# Editing a nanobody against SdhE

A leucine near the end of a helix sat at the centre of this binding site, ringed by side chains from a nanobody's framework and CDR loops. It belonged to the FAD assembly factor SdhE from unclassified Nitrosomonadales.

Target sequence: MTNIDKEIKHRSRRGLLELDLFLSGFINKGSSMMGVDDKKRLLEFLMIDDMTMLDILQKKTNPLAAHKKIVLKIESFNANALQQSRKR

Starting nanobody: QVKLEESGGGSVQTGGSLRLTCAASGRTLSIGNMGWFRQAPGKEREFVSGIILIFGITGYADSVKGRFTISRDNAKNTVDLQMNSLKPEDTAIYYCAADETRRGSLSLADADYWGQGTQVTVSS

In silico complex, binder last:
């Protein structure tokens, strides 16, 4: 696990149920295969405060242009999670 | 607890449309995701569509993409499935499923709440 992977995992734990629900699957199963540039974008997104992040995820405000790709990746991952069985 | 009731099933010809509605009652504020599964005779139950309510994120099985649309109506505590361009292979019992946000999982496959099902029949 690289240094940036450790920082991403640490900063993904928010303490708000909604944010943890949005982030945890992607961080744990989706982010490790990303290229370095995408991981840097993700880390930048994770530095946004909780209330602003929640507003972005609920479509009350737009993400920064630099974060749009990462938000779409997380949304796509979560859309696919709806149909998947939990691992045994 | 939460109770789910499906409506809107019926018989249509190929190419027709139906709109299914799932009405939730009880402790509905605890529900974080809802969706639809279907089961045809002799087949396993399969995912059709789902929605993560607080984010408005929707998901679809490949077999229904572009033909089915899931939506929610907060005023009525309902989740609807608009089914267009129906085919005979869409014939099945359609089940509403819902799970609570506190479960920490987005998956509907292991959802706690299920409706009794509504029959959809698509004839040639």
């Amino acid at each position: 696990m690289t240094n940036i992977d450790k920082e991403i995992k640490h900063r993904s734990r928010r303490g708000l149920l909604e944010l943890d629900l949005f982030l945890s699957g992607f961080i744990n199963k989706g982010s490790s295969m990303m290229g370095v540039d995408d991981k840097k974008r993700l880390l930048e997104f994770l530095m946004i405060d909780d209330m602003t992040m929640l507003d972005i995820l609920q479509k009350k405000t737009n993400p920064l242009a630099a974060h749009k790709k990462i938000v779409l990746k997380i949304e796509s991952f979560n859309a696919n999670a709806l149909q998947q069985s939990r691992k045994r | 607890q939460v109770k789910l009731e499906e409506s809107g099933g019926g018989s249509v010809q190929t190419g027709g449309s139906l709109r299914l509605t799932c009405a939730a009652s009880g402790r509905t504020l605890s529900i974080g995701n809802m969706g639809w599964f279907r089961q045809a005779p002799g087949k396993e139950r399969e995912f059709v569509s789902g929605i993560i309510l607080i984010f408005g994120i929707t998901g679809y099985a490949d077999s229904v993409k572009g033909r089915f649309t899931i939506s929610r109506d907060n005023a009525k505590n309902t989740v609807d499935l608009q089914m267009n361009s129906l085919k005979p292979e869409d014939t099945a019992i359609y089940y509403c499923a819902a799970d609570e946000t506190r479960r920490g999982s987005l998956s509907l496959a292991d959802a706690d709440y299920w409706g009794q099902g509504t029959q959809v029949t698509v004839s040639s």

Numbering is sequential along each chain rather than following an antibody scheme. All structures were predicted, and each outcome came from comparing modelled interfaces, with nothing measured.

That leucine, the target's Leu82, was contacted by the nanobody's Asn33, Phe47, Ile52 and Leu108. Nearby, CDR2 lay against the target's Glu18 and Phe22, while CDR3 reached from Leu17 to Arg86. Each variant was built on the best design so far, called the reference, and compared with it.

## D99Y+R102A+L106I

With these CDR3 edits, computed binding went down sharply. The nanobody's Asp99 had formed a salt bridge with target Arg86, which neutral tyrosine could not replace. Position 102 made no lasting contact either way. Ile106 kept target Asn78 and added Ala81, but the backbone hydrogen bond between nanobody Leu108 and target Leu82 disappeared. The lost polar links may explain the drop.

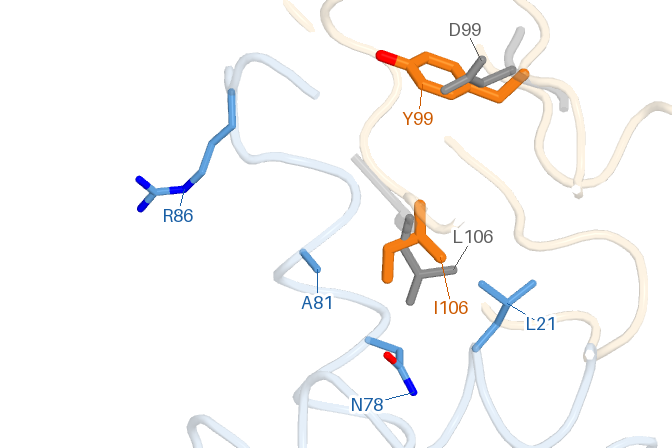
L106I and D99Y near target Asn78, Ala81 and Arg86, with old side chains gray, new ones orange and target residues blue. In every panel, a dashed line is a polar contact in that particular model; a bond that most other predictions lack is treated as absent in the text.

## G50L+I57Y+L106Y

This variant was a much poorer predicted binder, with no reliable placement on the target. In CDR2, Gly50 had grazed target Leu82, and Ile57 had rested on Phe22, Glu75 and Ala79; in CDR3, Leu106 had met target Asn78. Every edit added bulk, so crowding was plausible, but none could be singled out.

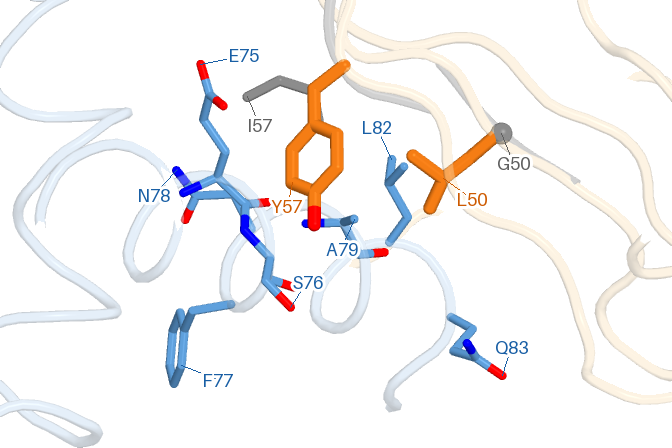
I57Y and G50L overlaid on the reference pose, near target Glu75, Ala79 and Leu82.

## I57M+T101F+R103Y

The combination scored far below the reference. Met57 lost isoleucine's contact with target Ala79, and in CDR3 Phe101 kept target Leu21 but lost Leu17. Tyr103 newly reached target Asp20 and Ser24, and the backbone of nanobody Gly104 bonded to Ser24. These gains apparently did not repay the lost hydrophobic packing.

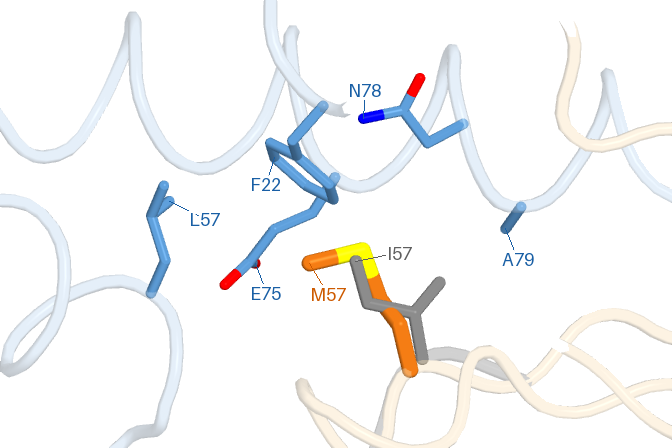
I57M beside target Phe22, Glu75 and Ala79.

## I52N+I57S

Editing these CDR2 isoleucines left the variant far behind in the prediction, without a dependable pose. Ile52 had covered target Asn78 and Leu82, and Ile57 had covered Phe22, Glu75 and Ala79. Polar replacements probably stripped away too much nonpolar surface.

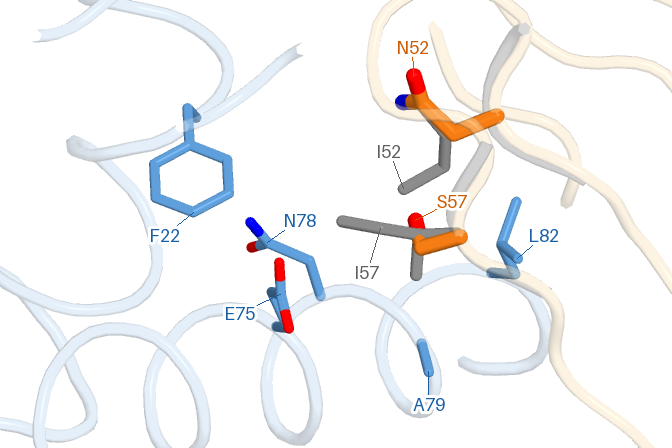
I57S and I52N overlaid on the reference pose, near target Phe22, Asn78 and Leu82.

## T101L

Computed binding stayed about level, and the edit was not kept. Leucine lay against target Leu17 and Leu21, just as threonine had. A more hydrophobic side chain might seem to suit those neighbours, but it found no new partner.

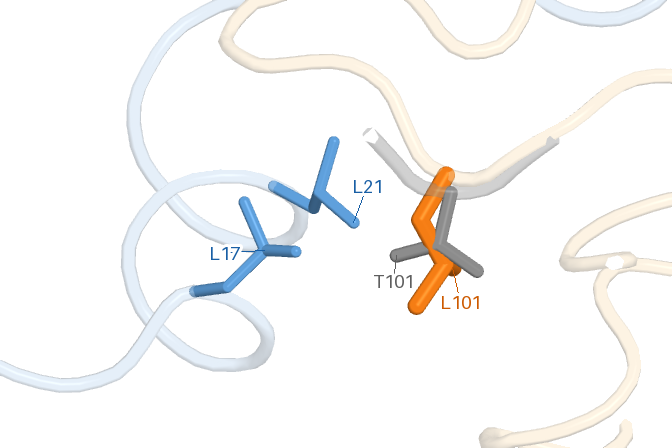
T101L beside target Leu17 and Leu21.

## L106R

This CDR3 edit gave a better predicted binder, which became the reference. Leucine had simply leaned on target Asn78. Arginine hydrogen-bonded to that residue, lay against Leu21 and formed a salt bridge with Glu18. Its long stem and charged tip seemed to suit this mixed surface. In CDR2, the Ile54 backbone also gained a hydrogen bond to target Gln58, and Phe55 reached target Leu54.

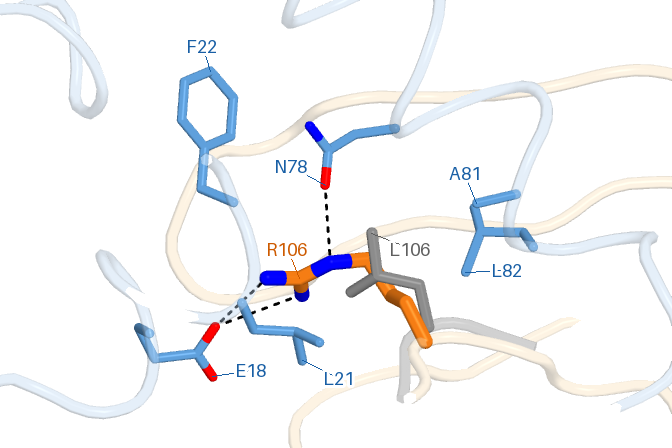
L106R among target Glu18, Leu21 and Asn78.

## N33Q+F55Y+R102K

Although chemically conservative, these edits sent computed binding steeply down and left the pose uncertain. Asn33 in CDR1 had touched target Leu82, Phe55 had sat against Phe22, Leu54 and Leu57, and Arg102 had only brushed Leu21. This variant alone could not show which edit mattered.

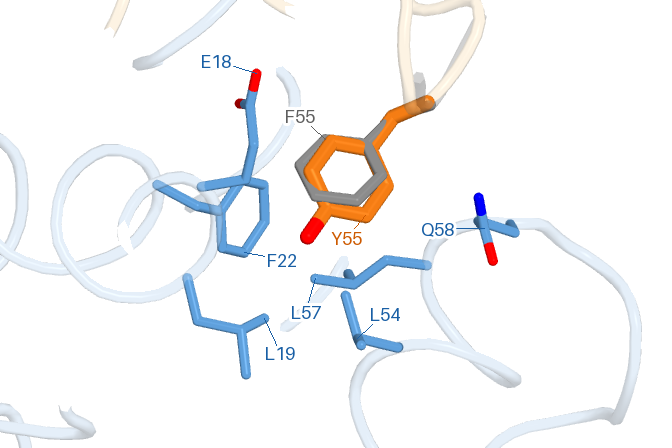
F55Y overlaid on the reference pose, near target Phe22, Leu54 and Leu57.

## S105M

The variant came out far behind in the prediction and had no convincing pose. Ser105 in CDR3 had only skimmed target Leu21, so lost contacts explained little. Methionine may have been too long for the space, or may have disturbed the loop.

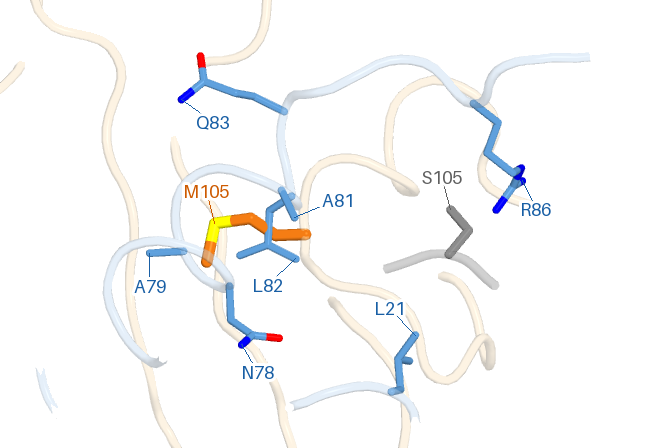
S105M overlaid on the reference pose, near target Leu21, Asn78 and Ala81.

## F55Q

Glutamine at this CDR2 position made a much poorer predicted binder that could not be docked with confidence. Phenylalanine had nestled against target Phe22, Leu54 and Leu57. A flexible polar amide was probably a poor match for that oily patch.

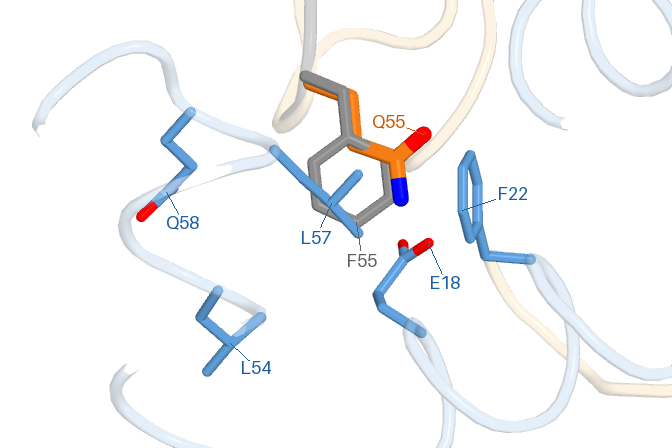
F55Q overlaid on the reference pose, near target Phe22, Leu54 and Leu57.

## F55Y

On its own, this edit scored far below the reference, again with no trustworthy pose. Tyrosine kept the ring and added only a hydroxyl, which may have been crowded or left without a partner among target Phe22, Leu54 and Leu57. This edit could have sufficed to sink the earlier variant that contained it.

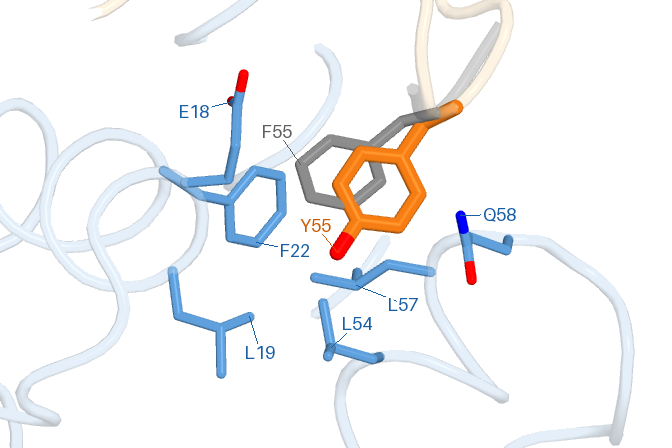
F55Y overlaid on the reference pose, with target Glu18, Phe22, Leu54 and Leu57.

## I51V+A109Y

Computed binding went up, and both edits joined the reference. Position 51 in CDR2 stayed at the fringe of target Leu82. In CDR3, Ala109 had made only glancing contacts, whereas tyrosine settled against target Gln83 and Ser85. The backbone of framework Tyr60 also bonded to target Gln83, and Arg106 reached target Ala81. The added ring was the likelier contributor, though it was never tested alone.

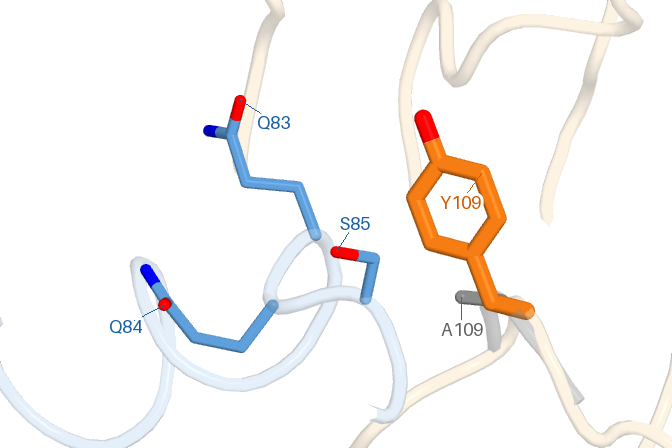
A109Y beside target Gln83, Gln84 and Ser85.

## I52V

Removing a single carbon here gave a far poorer predicted binder. Valine still met target Leu82 but no longer reached Asn78. Nanobody Thr101 also lost its packing on target Leu17 and Glu18, and its hydrogen bond to the latter. Isoleucine's full length may have helped seat both loops.

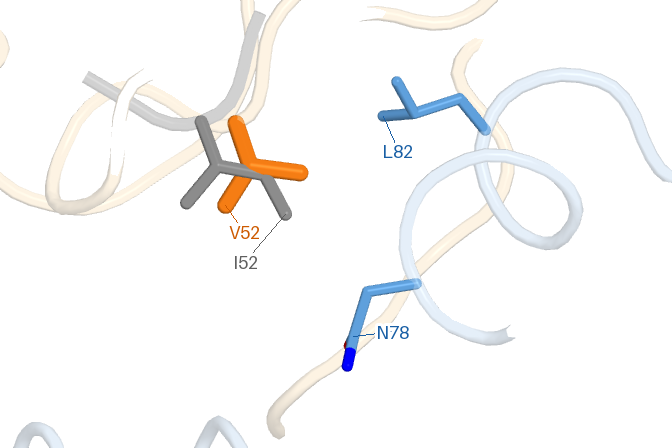
I52V beside target Asn78 and Leu82.

## I54A+S105N+S107G

This variant came out behind in the prediction. Ala54 kept the backbone bond to target Gln58 but lost the packing on Glu18. Asn105 gained a hydrogen bond to the backbone of target Asn78 and contact with Ala81, while Gly107 gave up serine's bond to the backbone of target Gln84. Nanobody Thr101 again let go of target Leu17 and Glu18. Together, the losses seemed to outweigh the gains.

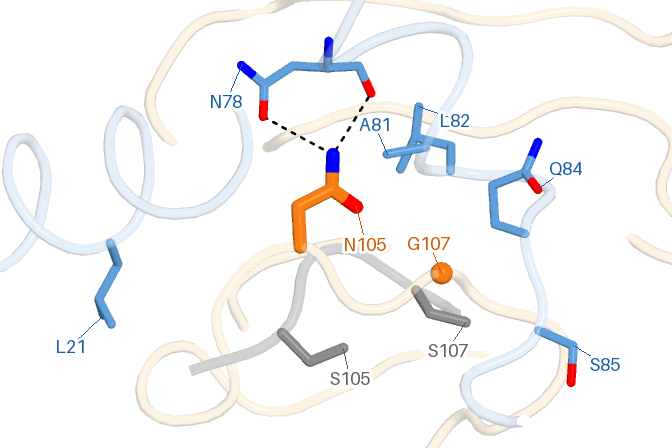
S107G and S105N near target Asn78, Ala81 and Gln84.

## I54Q+S107R

Computed binding fell a long way, and no credible pose emerged. Ile54 had rested on target Glu18, and Ser107 had bonded to the backbone of target Gln84. Arginine may not have fitted where a short hydroxyl had served, but the glutamine could equally have been responsible.

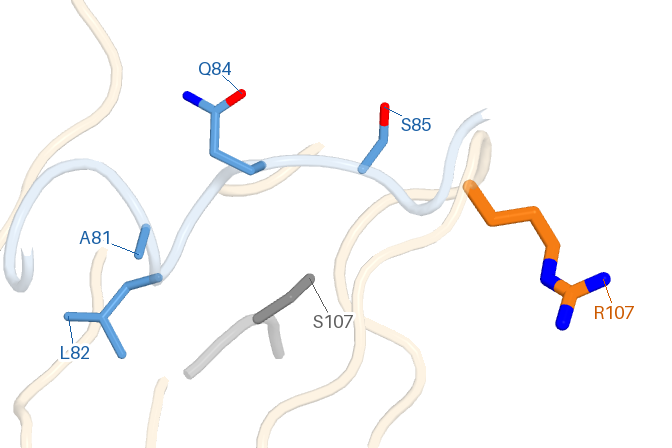
S107R overlaid on the reference pose, near target Leu82, Gln84 and Ser85.

## T58D+G104E

The pair scored below the reference. Position 58 in CDR2 still only grazed target Ala79, as position 104 in CDR3 did Leu21, so neither acid found a partner. Nanobody Arg106 lost its packing on target Leu21 and Ala81, perhaps because replacing a flexible glycine reshaped the loop.

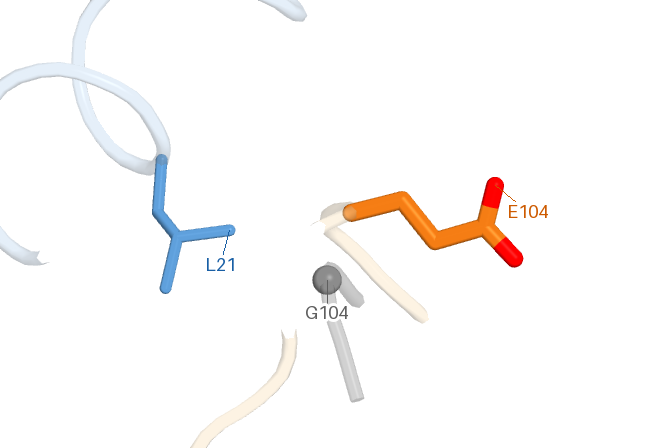
G104E beside target Leu21.

## R102M+R106V

These edits put the variant far behind in the prediction. Met102 made firmer contact with target Leu17, but Val106 lost the salt bridge to target Glu18, the hydrogen bond to Asn78 and the packing on Leu21. Nanobody Thr101 also lost target Leu17 and Glu18. Valine was probably too short to span this surface.

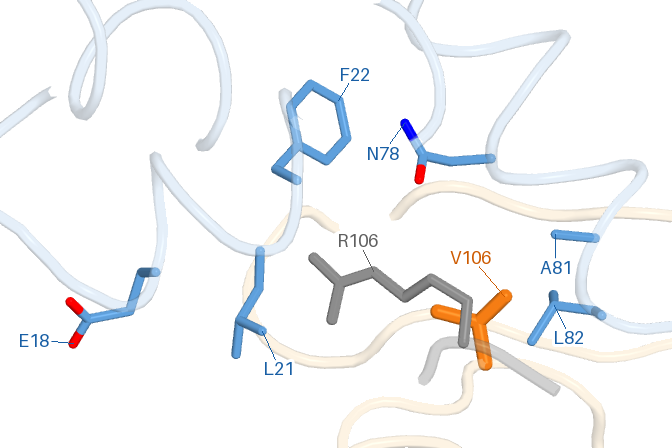
R106V among target Glu18, Leu21, Asn78 and Ala81.

## T28P+D99R+R106Y

The variant scored above the reference and replaced it. Tyr106 gave up the salt bridge to target Glu18, but lay against Leu21, Phe22 and Asn78 and hydrogen-bonded to the Phe22 backbone. Nanobody Arg103 gained a salt bridge with target Asp20. Pro28 in CDR1 made no lasting contact, and Arg99 merely brushed target Leu21, replacing an aspartate that had already lost its partner.

The ring and hydroxyl plausibly suited the site, although the credit could not be divided. Tyr106 had also appeared in G50L+I57Y+L106Y, so that variant's drop may have come from its other edits or its different background.

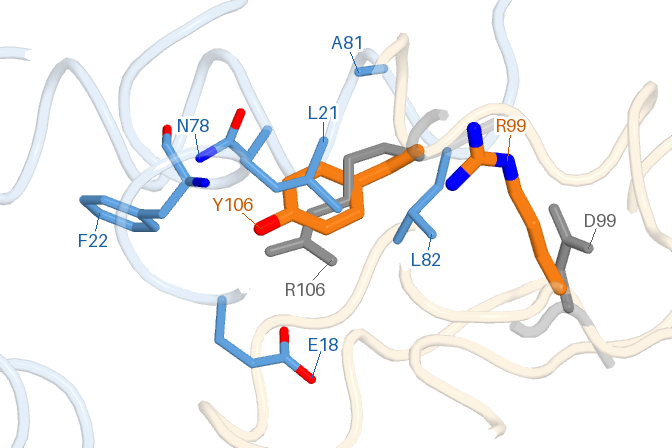
R106Y and D99R near target Leu21, Phe22 and Asn78.

## I52S

Serine here was a much poorer predicted binder. It lost isoleucine's hold on target Asn78 and Leu82. Nanobody Tyr106 traded its contacts with target Phe22 for Ala81 and Leu82, and Ile54 stopped packing on target Gln58. As with valine, shortening this side chain seemed to unsettle contacts well beyond it.

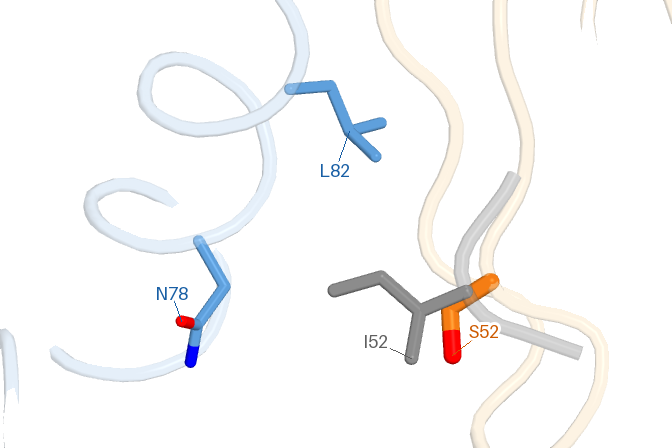
I52S beside target Asn78 and Leu82.

## The final design

The best design carried T28P+I51V+D99R+L106Y+A109Y, with position 106 having passed through arginine. It scored far above the starting nanobody, and its interface was predicted with confidence.

Final nanobody: QVKLEESGGGSVQTGGSLRLTCAASGRPLSIGNMGWFRQAPGKEREFVSGVILIFGITGYADSVKGRFTISRDNAKNTVDLQMNSLKPEDTAIYYCAARETRRGSYSLYDADYWGQGTQVTVSS

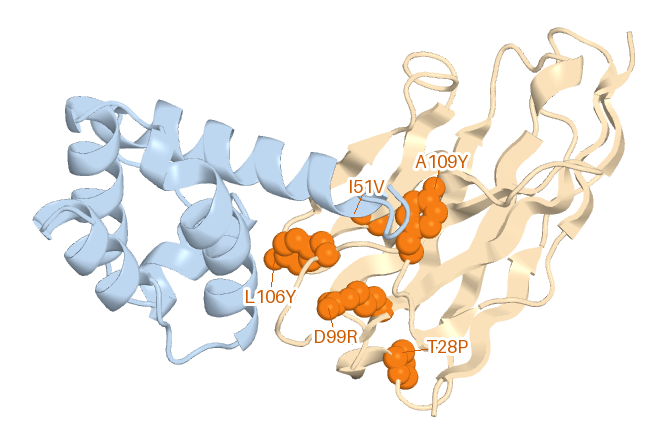
The final complex, with the target pale blue, the nanobody pale orange and the edited side chains as orange spheres.

## What SdhE wants from a binder

The predictions favored a hydrophobic CDR2, with Ile52 against target Asn78 and Leu82, and Phe55 against target Phe22, Leu54 and Leu57. Shortening the first or making the second more polar was costly even as a single edit. Ile54 and Ile57 also appeared worth keeping, though they were only edited in combinations. Nanobody Asn33, Phe47 and Leu108 completed the cover over target Leu82.

In CDR3, the predictions favored a long side chain with a hydrogen-bonding tip at position 106, either arginine or tyrosine, reaching target Leu21 and Asn78. They also favored designs with Tyr109 against target Gln83 and Ser85, Ser107 bonded to the Gln84 backbone, and Arg103 paired with target Asp20. Position 101 accepted threonine or leucine.

They disfavored methionine at position 105 and, on evidence from combined edits only, short branched side chains at 106 and added acids at 58 and 104. New contacts generally went with better predicted binding only when the CDR2 packing stayed intact.